How does a small protein grip a sheet whose exposed face mixes greasy side chains with charged ones? It has to cover the nonpolar patches without stranding a charge, and find partners for the backbone groups along an open strand edge. That is the problem posed by small ribosomal subunit protein bS6 from Sediminispirochaeta.

The target sequence is: MRTYELTTIFKMSDEEFSKGKEFVSAELEKAGATIKSQEDKGIREFAYPIKKEKRGRYLYLETELNPAKVIDLERAFLLSDSVLKFLFVKKES

The starting binder, a minibinder of 85 residues, is: QKYTFTFSGDRNMSLEDILNFIDIFAERVKNIIEKGKMDEKELEELYEKFKEKIMERAKNLDEKDKRFIEQILKEDFERLKKLFQ

Structure prediction before any mutation:
């Protein structure tokens, strides 16, 4: 188990944000992760449109996660229509 | 201690995709620094790796775009270093 600083970015409507957050939480739970914290960073404008979206809603998470599960999560997020972008940052030991 | 990262993105990233990721990465790193979780040496090591990965994803872009990307990476890194003043 390692701590990951996870950034997830969703479409800005309340419906899309709620759906995306539920999806991310479900995938993290399925991977056996523990969500240590969540920060709703609100709506931010992209430097350039992403999938025709000019803005997205950012959610920062701190999660404990087995590194072996990260590739499964990356695949799930890449296939999702709910997650516009994501970023995992892990602290090495 | 060191940090590593992975991010969403295809092997054939457009200039816009790369610039968006650079911005997303810088904002998250700023957040991590502001929470006291990363020191200046860790930031330097992280951005060295980040530049390496970004330039790999940019390898098929023309030279003008690659120079622009390198300039943005340098500017973001310098801005983040100032948080330790």
């Amino acid at each position: 188990m390692r701590t990951y600083e996870l950034t997830t970015i969703f479409k800005m409507s309340d419906e899309e944000f709620s759906k995306g957050k539920e999806f991310v939480s479900a995938e993290l739970e399925k991977a056996g992760a523990t969500i240590k914290s969540q920060e709703d960073k609100g709506i931010r404008e992209f430097a350039y449109p992403i999938k025709k979206e000019k803005r997205g809603r950012y959610l920062y998470l701190e999660t404990e996660l087995n590194p072996a599960k990260v590739i499964d999560l990356e695949r799930a997020f890449l296939l999702s229509d709910s997650v516009l972008k994501f970023l995992f940052v892990k602290k090495e030991s | 201690q060191k940090y590593t990262f992975t991010f969403s993105g295809d092997r054939n990233m457009s200039l816009e995709d790369i610039l968006n990721f650079i911005d997303i990465f810088a904002e998250r790193v700023k957040n991590i620094i502001e929470k006291g979780k990363m020191d200046e040496k860790e930031l330097e090591e992280l951005y060295e790796k980040f530049k390496e990965k970004i330039m790999e994803r940019a390898k098929n872009l023309d030279e003008k775009d690659k120079r622009f990307i390198e300039q943005i990476l340098k500017e973001d890194f310098e801005r983040l270093k100032k948080l330790f003043q």

All structures and binding changes here are computed predictions, and none has been confirmed by measurement. In the starting model, the binder's first strand pairs with the target's backbone from F86 to E92, while its first helix lies across the sheet and reaches the target's Y48 loop. Each candidate is built on the working design, the best so far, and its replacements are kept only if it improves on that design.

Is it true that S8P, E27F and K30F together would impair recognition of the target? True, recognition is predicted to suffer. In the loop after the binder's strand, P8 touches target E74, L78 and F86 but loses serine's backbone hydrogen bond to F86. On the helix, F27 lies against target R44, Y58 and Y60, giving up glutamate's salt bridge to R44. Position 30 makes no lasting contact either way. The lost polar bonds may outweigh the new packing, but the blame cannot be divided.

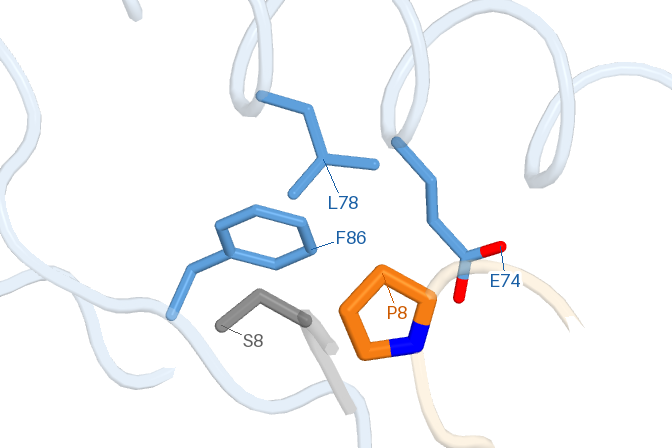
S8P near target E74, L78 and F86, with the old binder overlaid on the new pose, the old side chain gray, the new one orange and target residues blue. The close-ups each come from a single predicted structure, whose polar contacts are dashed; the discussion ignores those that don't recur across predictions.

Could F25I boost the binder's affinity? No, predicted binding falls sharply. F25, on the binder's first helix, rests on target L87, and with isoleucine there the complex cannot be modelled reliably. A shorter, branched side chain may fail to fill the space that the ring occupies.

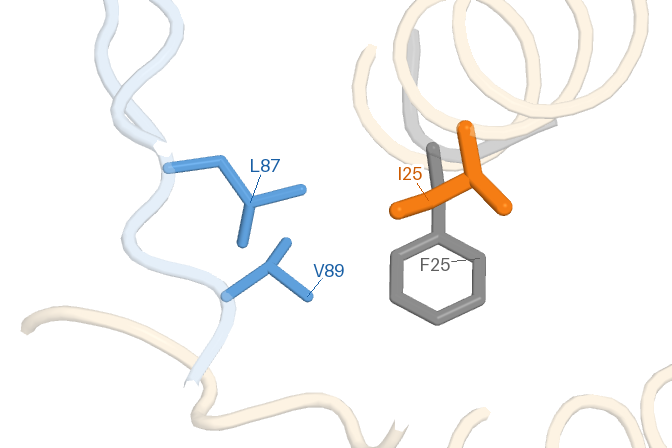
F25I beside target L87 and V89.

Does S8P on its own favour or disfavour binding? It disfavours binding in the model. Proline keeps contact with target F86 and adds L78, but the backbone hydrogen bond to F86 disappears. Proline has no amide hydrogen to donate and restricts the backbone, which plausibly costs something in a design that makes this bond.

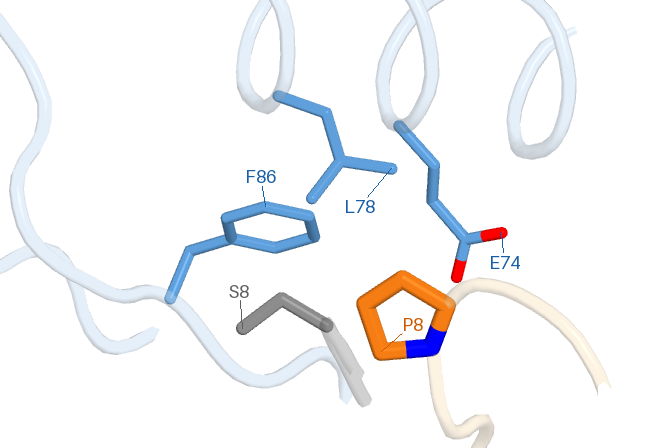
S8P with target E74, L78 and F86, the old binder overlaid on the new pose.

Would a candidate with E16Q, I24E and E27R bind better or worse than the working design? Far worse, by prediction, with no dependable arrangement of the two proteins. In the starting helix, E16 touches target Y48, I24 nestles against target I9, Y58 and K85, and E27 pairs with target R44. Burying a carboxylate at 24 and facing R44 with another arginine both look costly, though neither is tested alone.

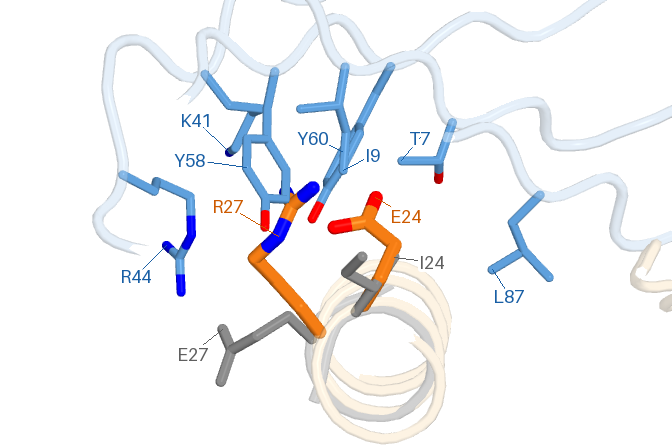
I24E and E27R, overlaid on the earlier pose, among target T7, I9, K41, R44, Y58, Y60 and L87.

R28T would weaken recognition of the target: true or false? False; recognition is predicted to improve. R28, on the binder's helix, forms a salt bridge with target E5, lies against Y60, and hydrogen-bonds to T7 and the backbone of L6 and L61. Threonine keeps only the T7 bond and packs against target L87 and V89, while binder I24 gains contact with target T7, F86 and L87. The smaller residue probably lets the helix seat more snugly and avoids burying a charge. R28T enters the working design.

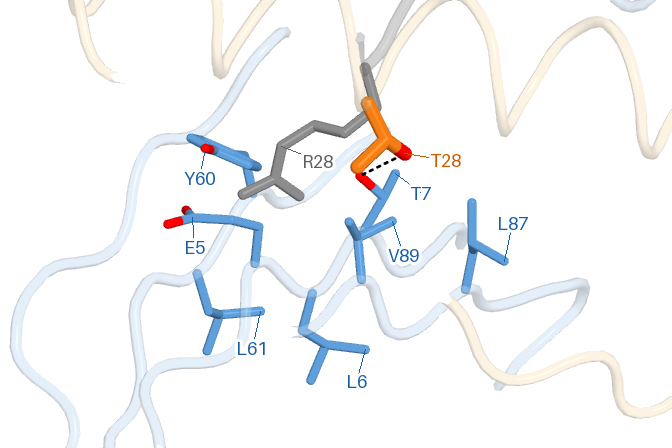
R28T amid target E5, L6, T7, Y60, L61, L87 and V89.

Might E27L strengthen binding? No, predicted binding stays about level. Leucine gives up the salt bridge to target R44 but packs against R44 and Y58. Nonpolar contact seems to compensate for the charge pair, which suggests that this helix position does not need an acid. The working design retains E27.

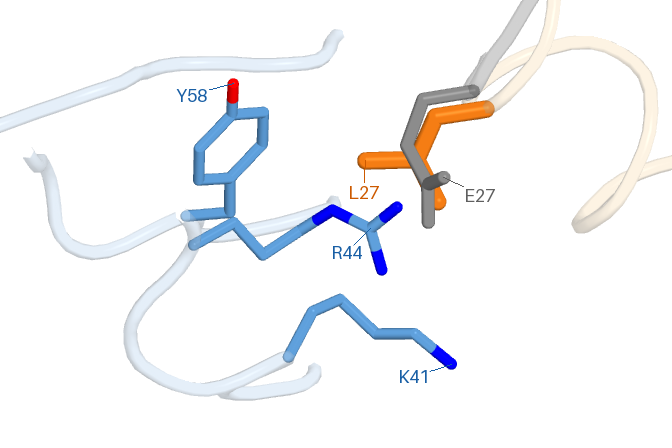
E27L near target K41, R44 and Y58.

Does E16P help or hinder binding? It helps, according to the prediction. Both residues touch target Y48, and elsewhere binder E27 gains packing on target R44 while I24 and T28 shed some contacts, so the contacts offer no clear explanation. Proline is often comfortable near the start of a helix and may steady this one. E16P is carried forward.

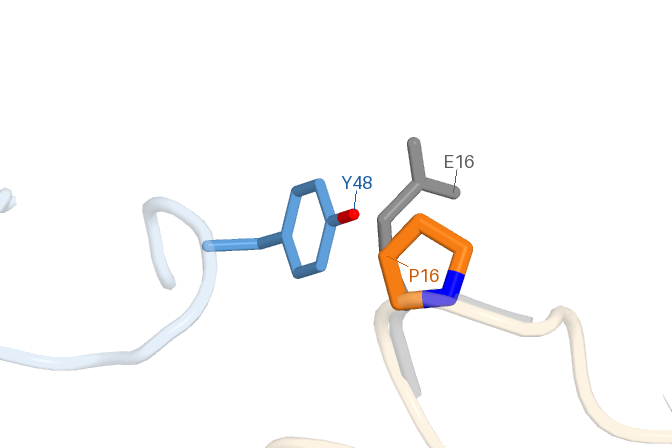
E16P next to target Y48.

How would the F5Q candidate compare with the working design? It is expected to bind worse. F5, on the binder's strand, packs against target V89, whereas glutamine touches L87, and binder S8 and T28 lose their packing on target F86 and L87, respectively. A polar amide is probably a poor match for this greasy part of the sheet.

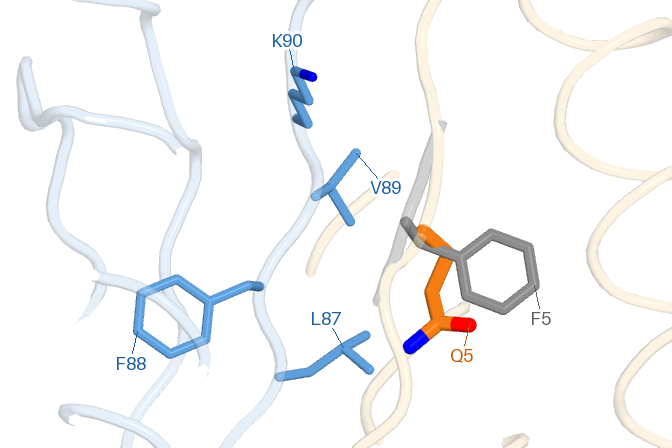
F5Q alongside target L87, F88, V89 and K90.

Is it fair to say that K2N, F5Y and I32L would impair recognition? Yes, the model predicts weaker recognition. Near the binder's N-terminus, N2 preserves the backbone bond to target E92 and adds packing there, and Y5 still touches target V89. On the helix, L32 keeps isoleucine's contact with target E5 but loses V89. That gap, or the added hydroxyl at 5, could be responsible.

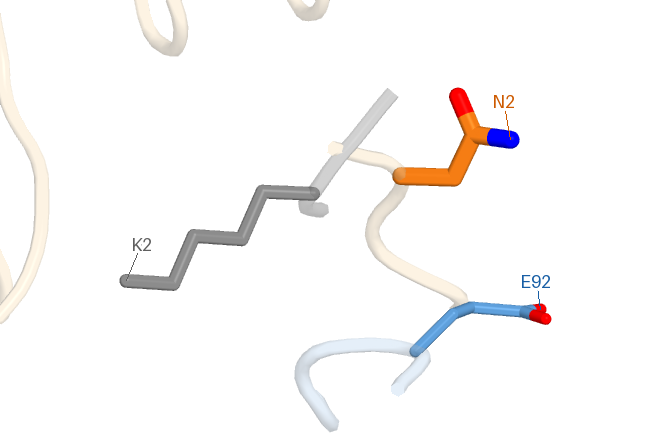
K2N beside target E92, with the old binder overlaid on the new pose.

Could E56H raise affinity for the target? No, computed binding stays much the same. Position 56 is on the binder's second helix, where neither residue holds a contact with the target. A salt bridge appears between binder K35 and target E62, without evident benefit, and the replacement is not kept.

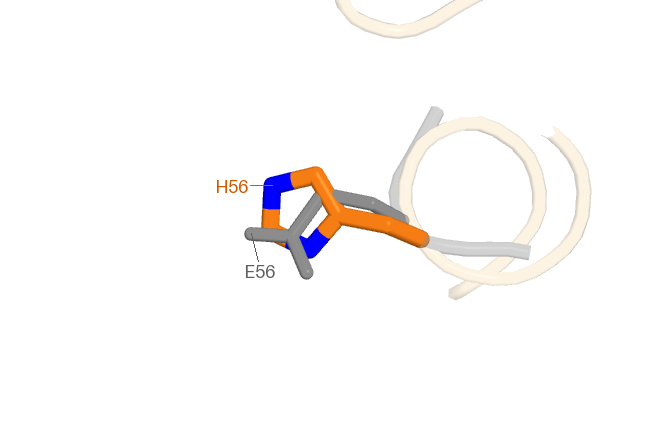
E56H, with no target residue close enough to be drawn.

Do Y3L, L19I and I32E favour or disfavour binding? They strongly disfavour it in the prediction, which yields no trustworthy complex. In the working design, Y3 on the strand covers target V89 and K91, while on the helix L19 touches target Y48 and I32 meets target E5 and V89. Glutamate at 32 would face the like charge of E5, a plausible penalty, but losing the ring at 3 or reshaping 19 could matter too.

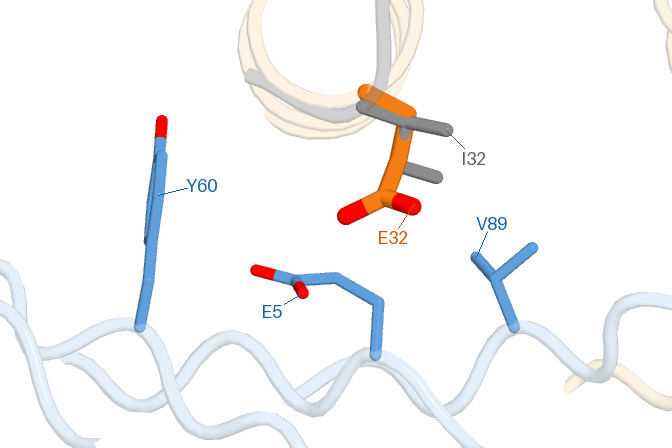
I32E near target E5, Y60 and V89.

Would the candidate carrying K2G, D17E and E27F bind better or worse? Better than the working design, the model suggests. G2 retains the backbone bond to target E92, and position 17 has no persistent contact before or after. F27 trades the salt bridge with target R44 for packing across T7, K41, R44 and Y58, where a ring can lie on the long stems of basic side chains. Binder F5 and S8 lose their packing on target V89 and F86. F27 is a tempting explanation, but it is not isolated and also appeared in a losing combination. All three replacements are adopted.

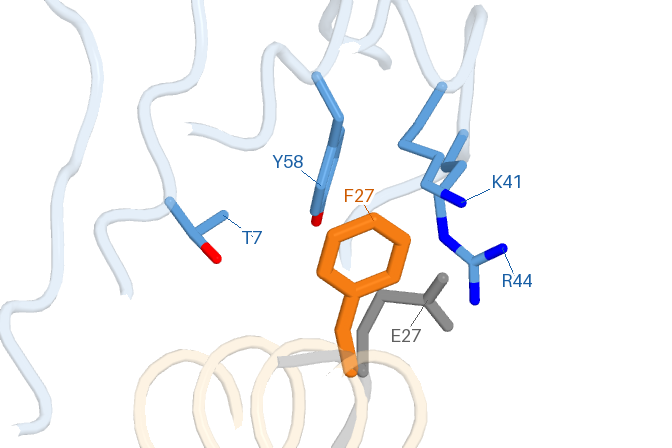
E27F against target T7, K41, R44 and Y58.

F5V, L19M and N31T would harm recognition: is that so? It is not; predicted recognition improves. By now the binder's F5 only grazes target F88 and V89, whereas valine, well suited to a strand, packs against L87. M19 maintains the contact with target Y48. T31 stays on target Y60 but drops asparagine's hydrogen bond to K41. A better nonpolar fit may explain the gain, though the credit belongs to the set, and all three join the working design.

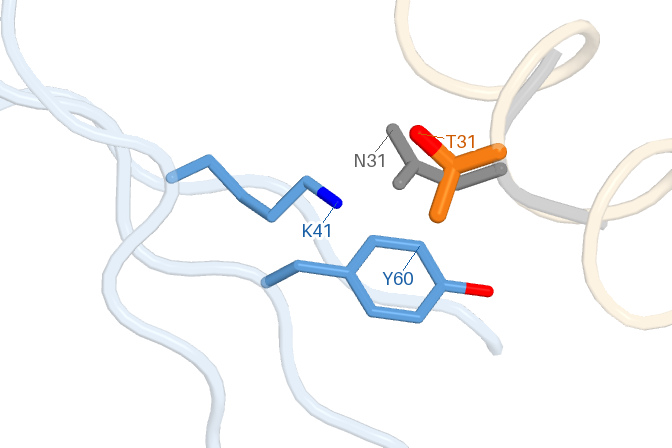
N31T close to target K41 and Y60.

Can T6S tighten binding? No, it is predicted to stay about even. Serine preserves the strand's backbone bond to target F88, adds packing there and hydrogen-bonds to target E74. These additions bring no clear gain, perhaps because the backbone pairing matters most here. T6 stays.

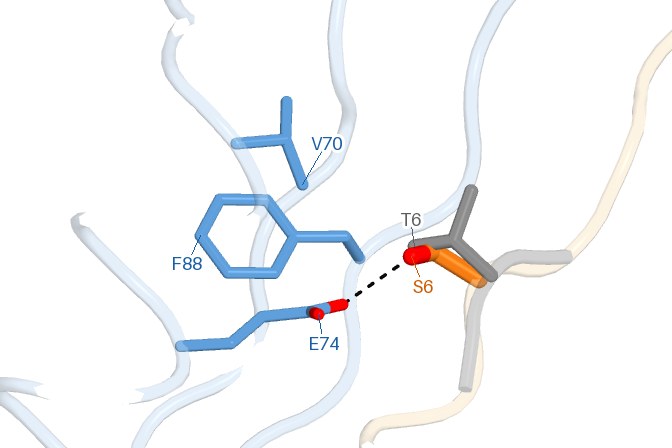
T6S with target V70, E74 and F88.

Does S8P favour or disfavour binding in the present working design? It does neither, as modelled. Binder S8 now only packs on target E74, and proline keeps that contact while adding F86. Serine's backbone bond to F86 is already absent, which may be why proline no longer carries its earlier cost. S8 remains.

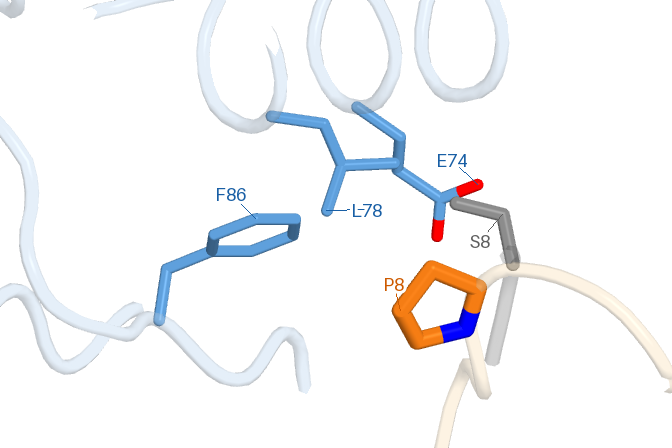
S8P beside target E74, L78 and F86.

Would the Q1S candidate bind better or worse than the working design? Neither; the prediction is about the same. Both residues merely brush target E92 and S93, so the binder's tip seems to contribute little, and Q1 is left in place.

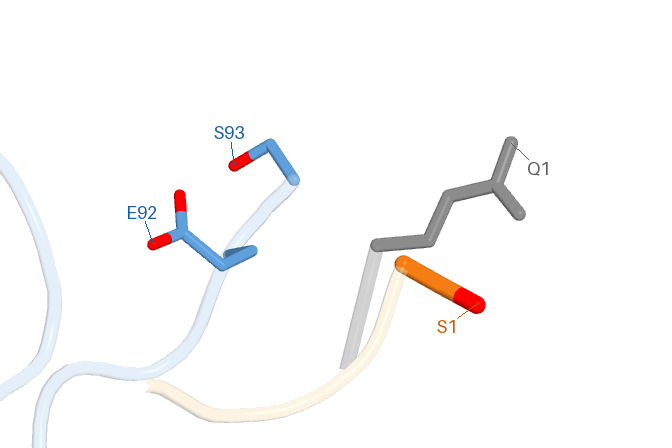
Q1S near target E92 and S93.

Is it true that N20E, F21L and I32S would weaken recognition? True, in the computed comparison. Binder N20 hydrogen-bonds to the backbone of target A47 and Y48; glutamate loses those bonds and the Y48 packing, while forming a salt bridge with K85. L21 still touches target K85 but no longer reaches L87. S32 hydrogen-bonds to target E5 but leaves V89, and binder P16 loses target Y48. The new polar pairs apparently do not repay these combined losses along the helix.

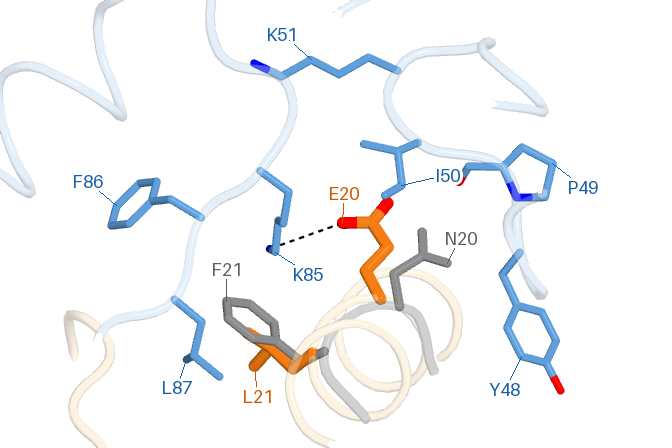
N20E and F21L among target Y48, P49, I50, K85, F86 and L87.

Could L15Y boost affinity? No, modelled binding holds roughly level. At the start of the binder's helix, leucine has no stable contact, whereas tyrosine reaches target Y48. Meanwhile binder N20 and I24 lose their packing on target K85 and F86, respectively, so gains and losses may cancel. L15 is retained.

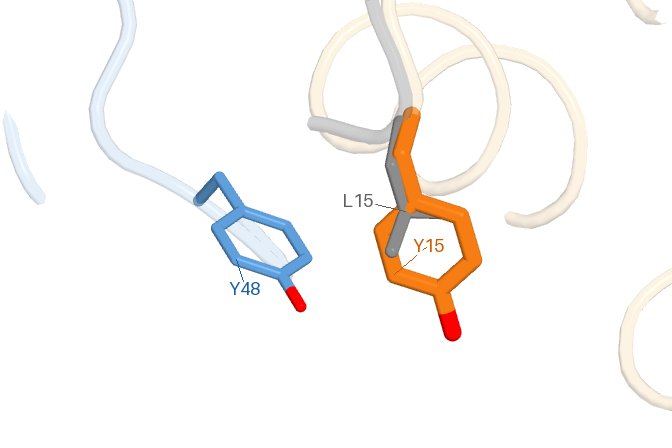
L15Y next to target Y48.

Do N20W, I24D and I32Y help or hinder binding? They hinder it severely in the prediction, and no credible bound structure emerges. In the working design's helix, N20 bonds to the target's loop backbone, I24 fits among target T7, I9, K85, F86 and L87, and I32 rests on target E5 and V89. The candidate puts an acid into a largely nonpolar patch and bulky rings on either side, and any of these could disrupt the fit.

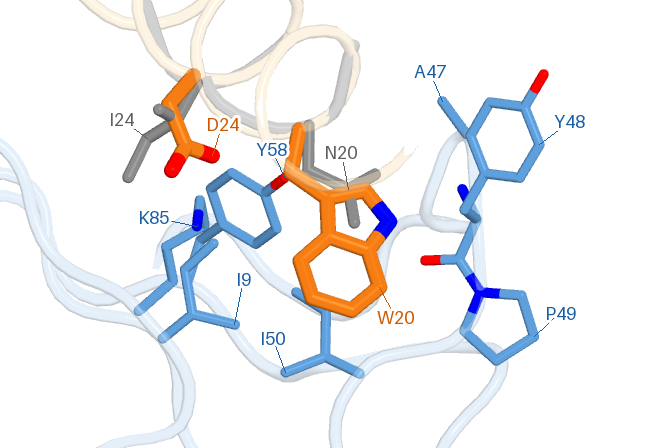
N20W and I24D, overlaid on the earlier pose, near target I9, A47, Y48, P49, I50, Y58 and K85.

The best design overall carries K2G, F5V, E16P, D17E, L19M, E27F, R28T and N31T. It is predicted to bind far better than the starting binder, and its interface is modelled with confidence.

Its sequence is: QGYTVTFSGDRNMSLPEIMNFIDIFAFTVKTIIEKGKMDEKELEELYEKFKEKIMERAKNLDEKDKRFIEQILKEDFERLKKLFQ

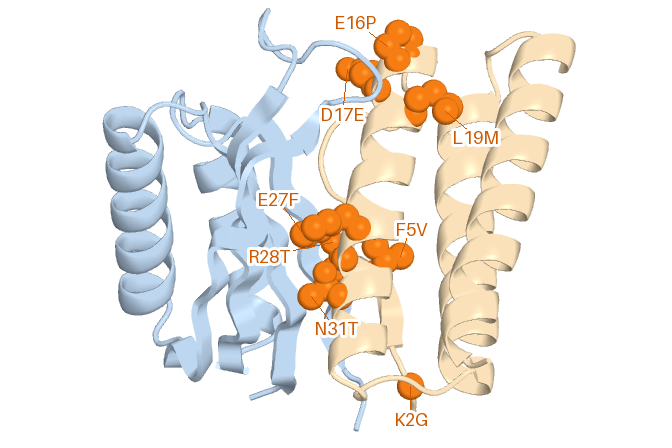
The whole final complex, with the target pale blue, the binder pale orange and the side chains that differ from the start as orange spheres.

What, then, does this target want from a binder? The predictions favour a strand whose backbone at positions 2, 4 and 6 pairs with target E92, K90 and F88, with Y3 and a nonpolar residue at 5 covering target V89 and L87. Against the sheet they favour a hydrophobic helix face built from F21, I24, F25 and I32, with a compact threonine at 28 bonding to target T7. Binder position 27 can exchange its salt bridge for nonpolar packing on target R44 and Y58. At the target's loop, the preferred arrangement has binder P16 and M19 against Y48 and the amide of N20 bonded to the backbone. Binder K35, K37 and E42 supply salt bridges around the rim.

The predictions argue against arginine at binder position 28, glutamine at 5, isoleucine in place of the ring at 25, and proline at 8 while that residue's backbone bond is intact. Acids at 24 or 32 also look risky, although that evidence comes only from combined replacements. Extra contacts at the margins bring little predicted benefit compared with a close fit at the centre of the sheet.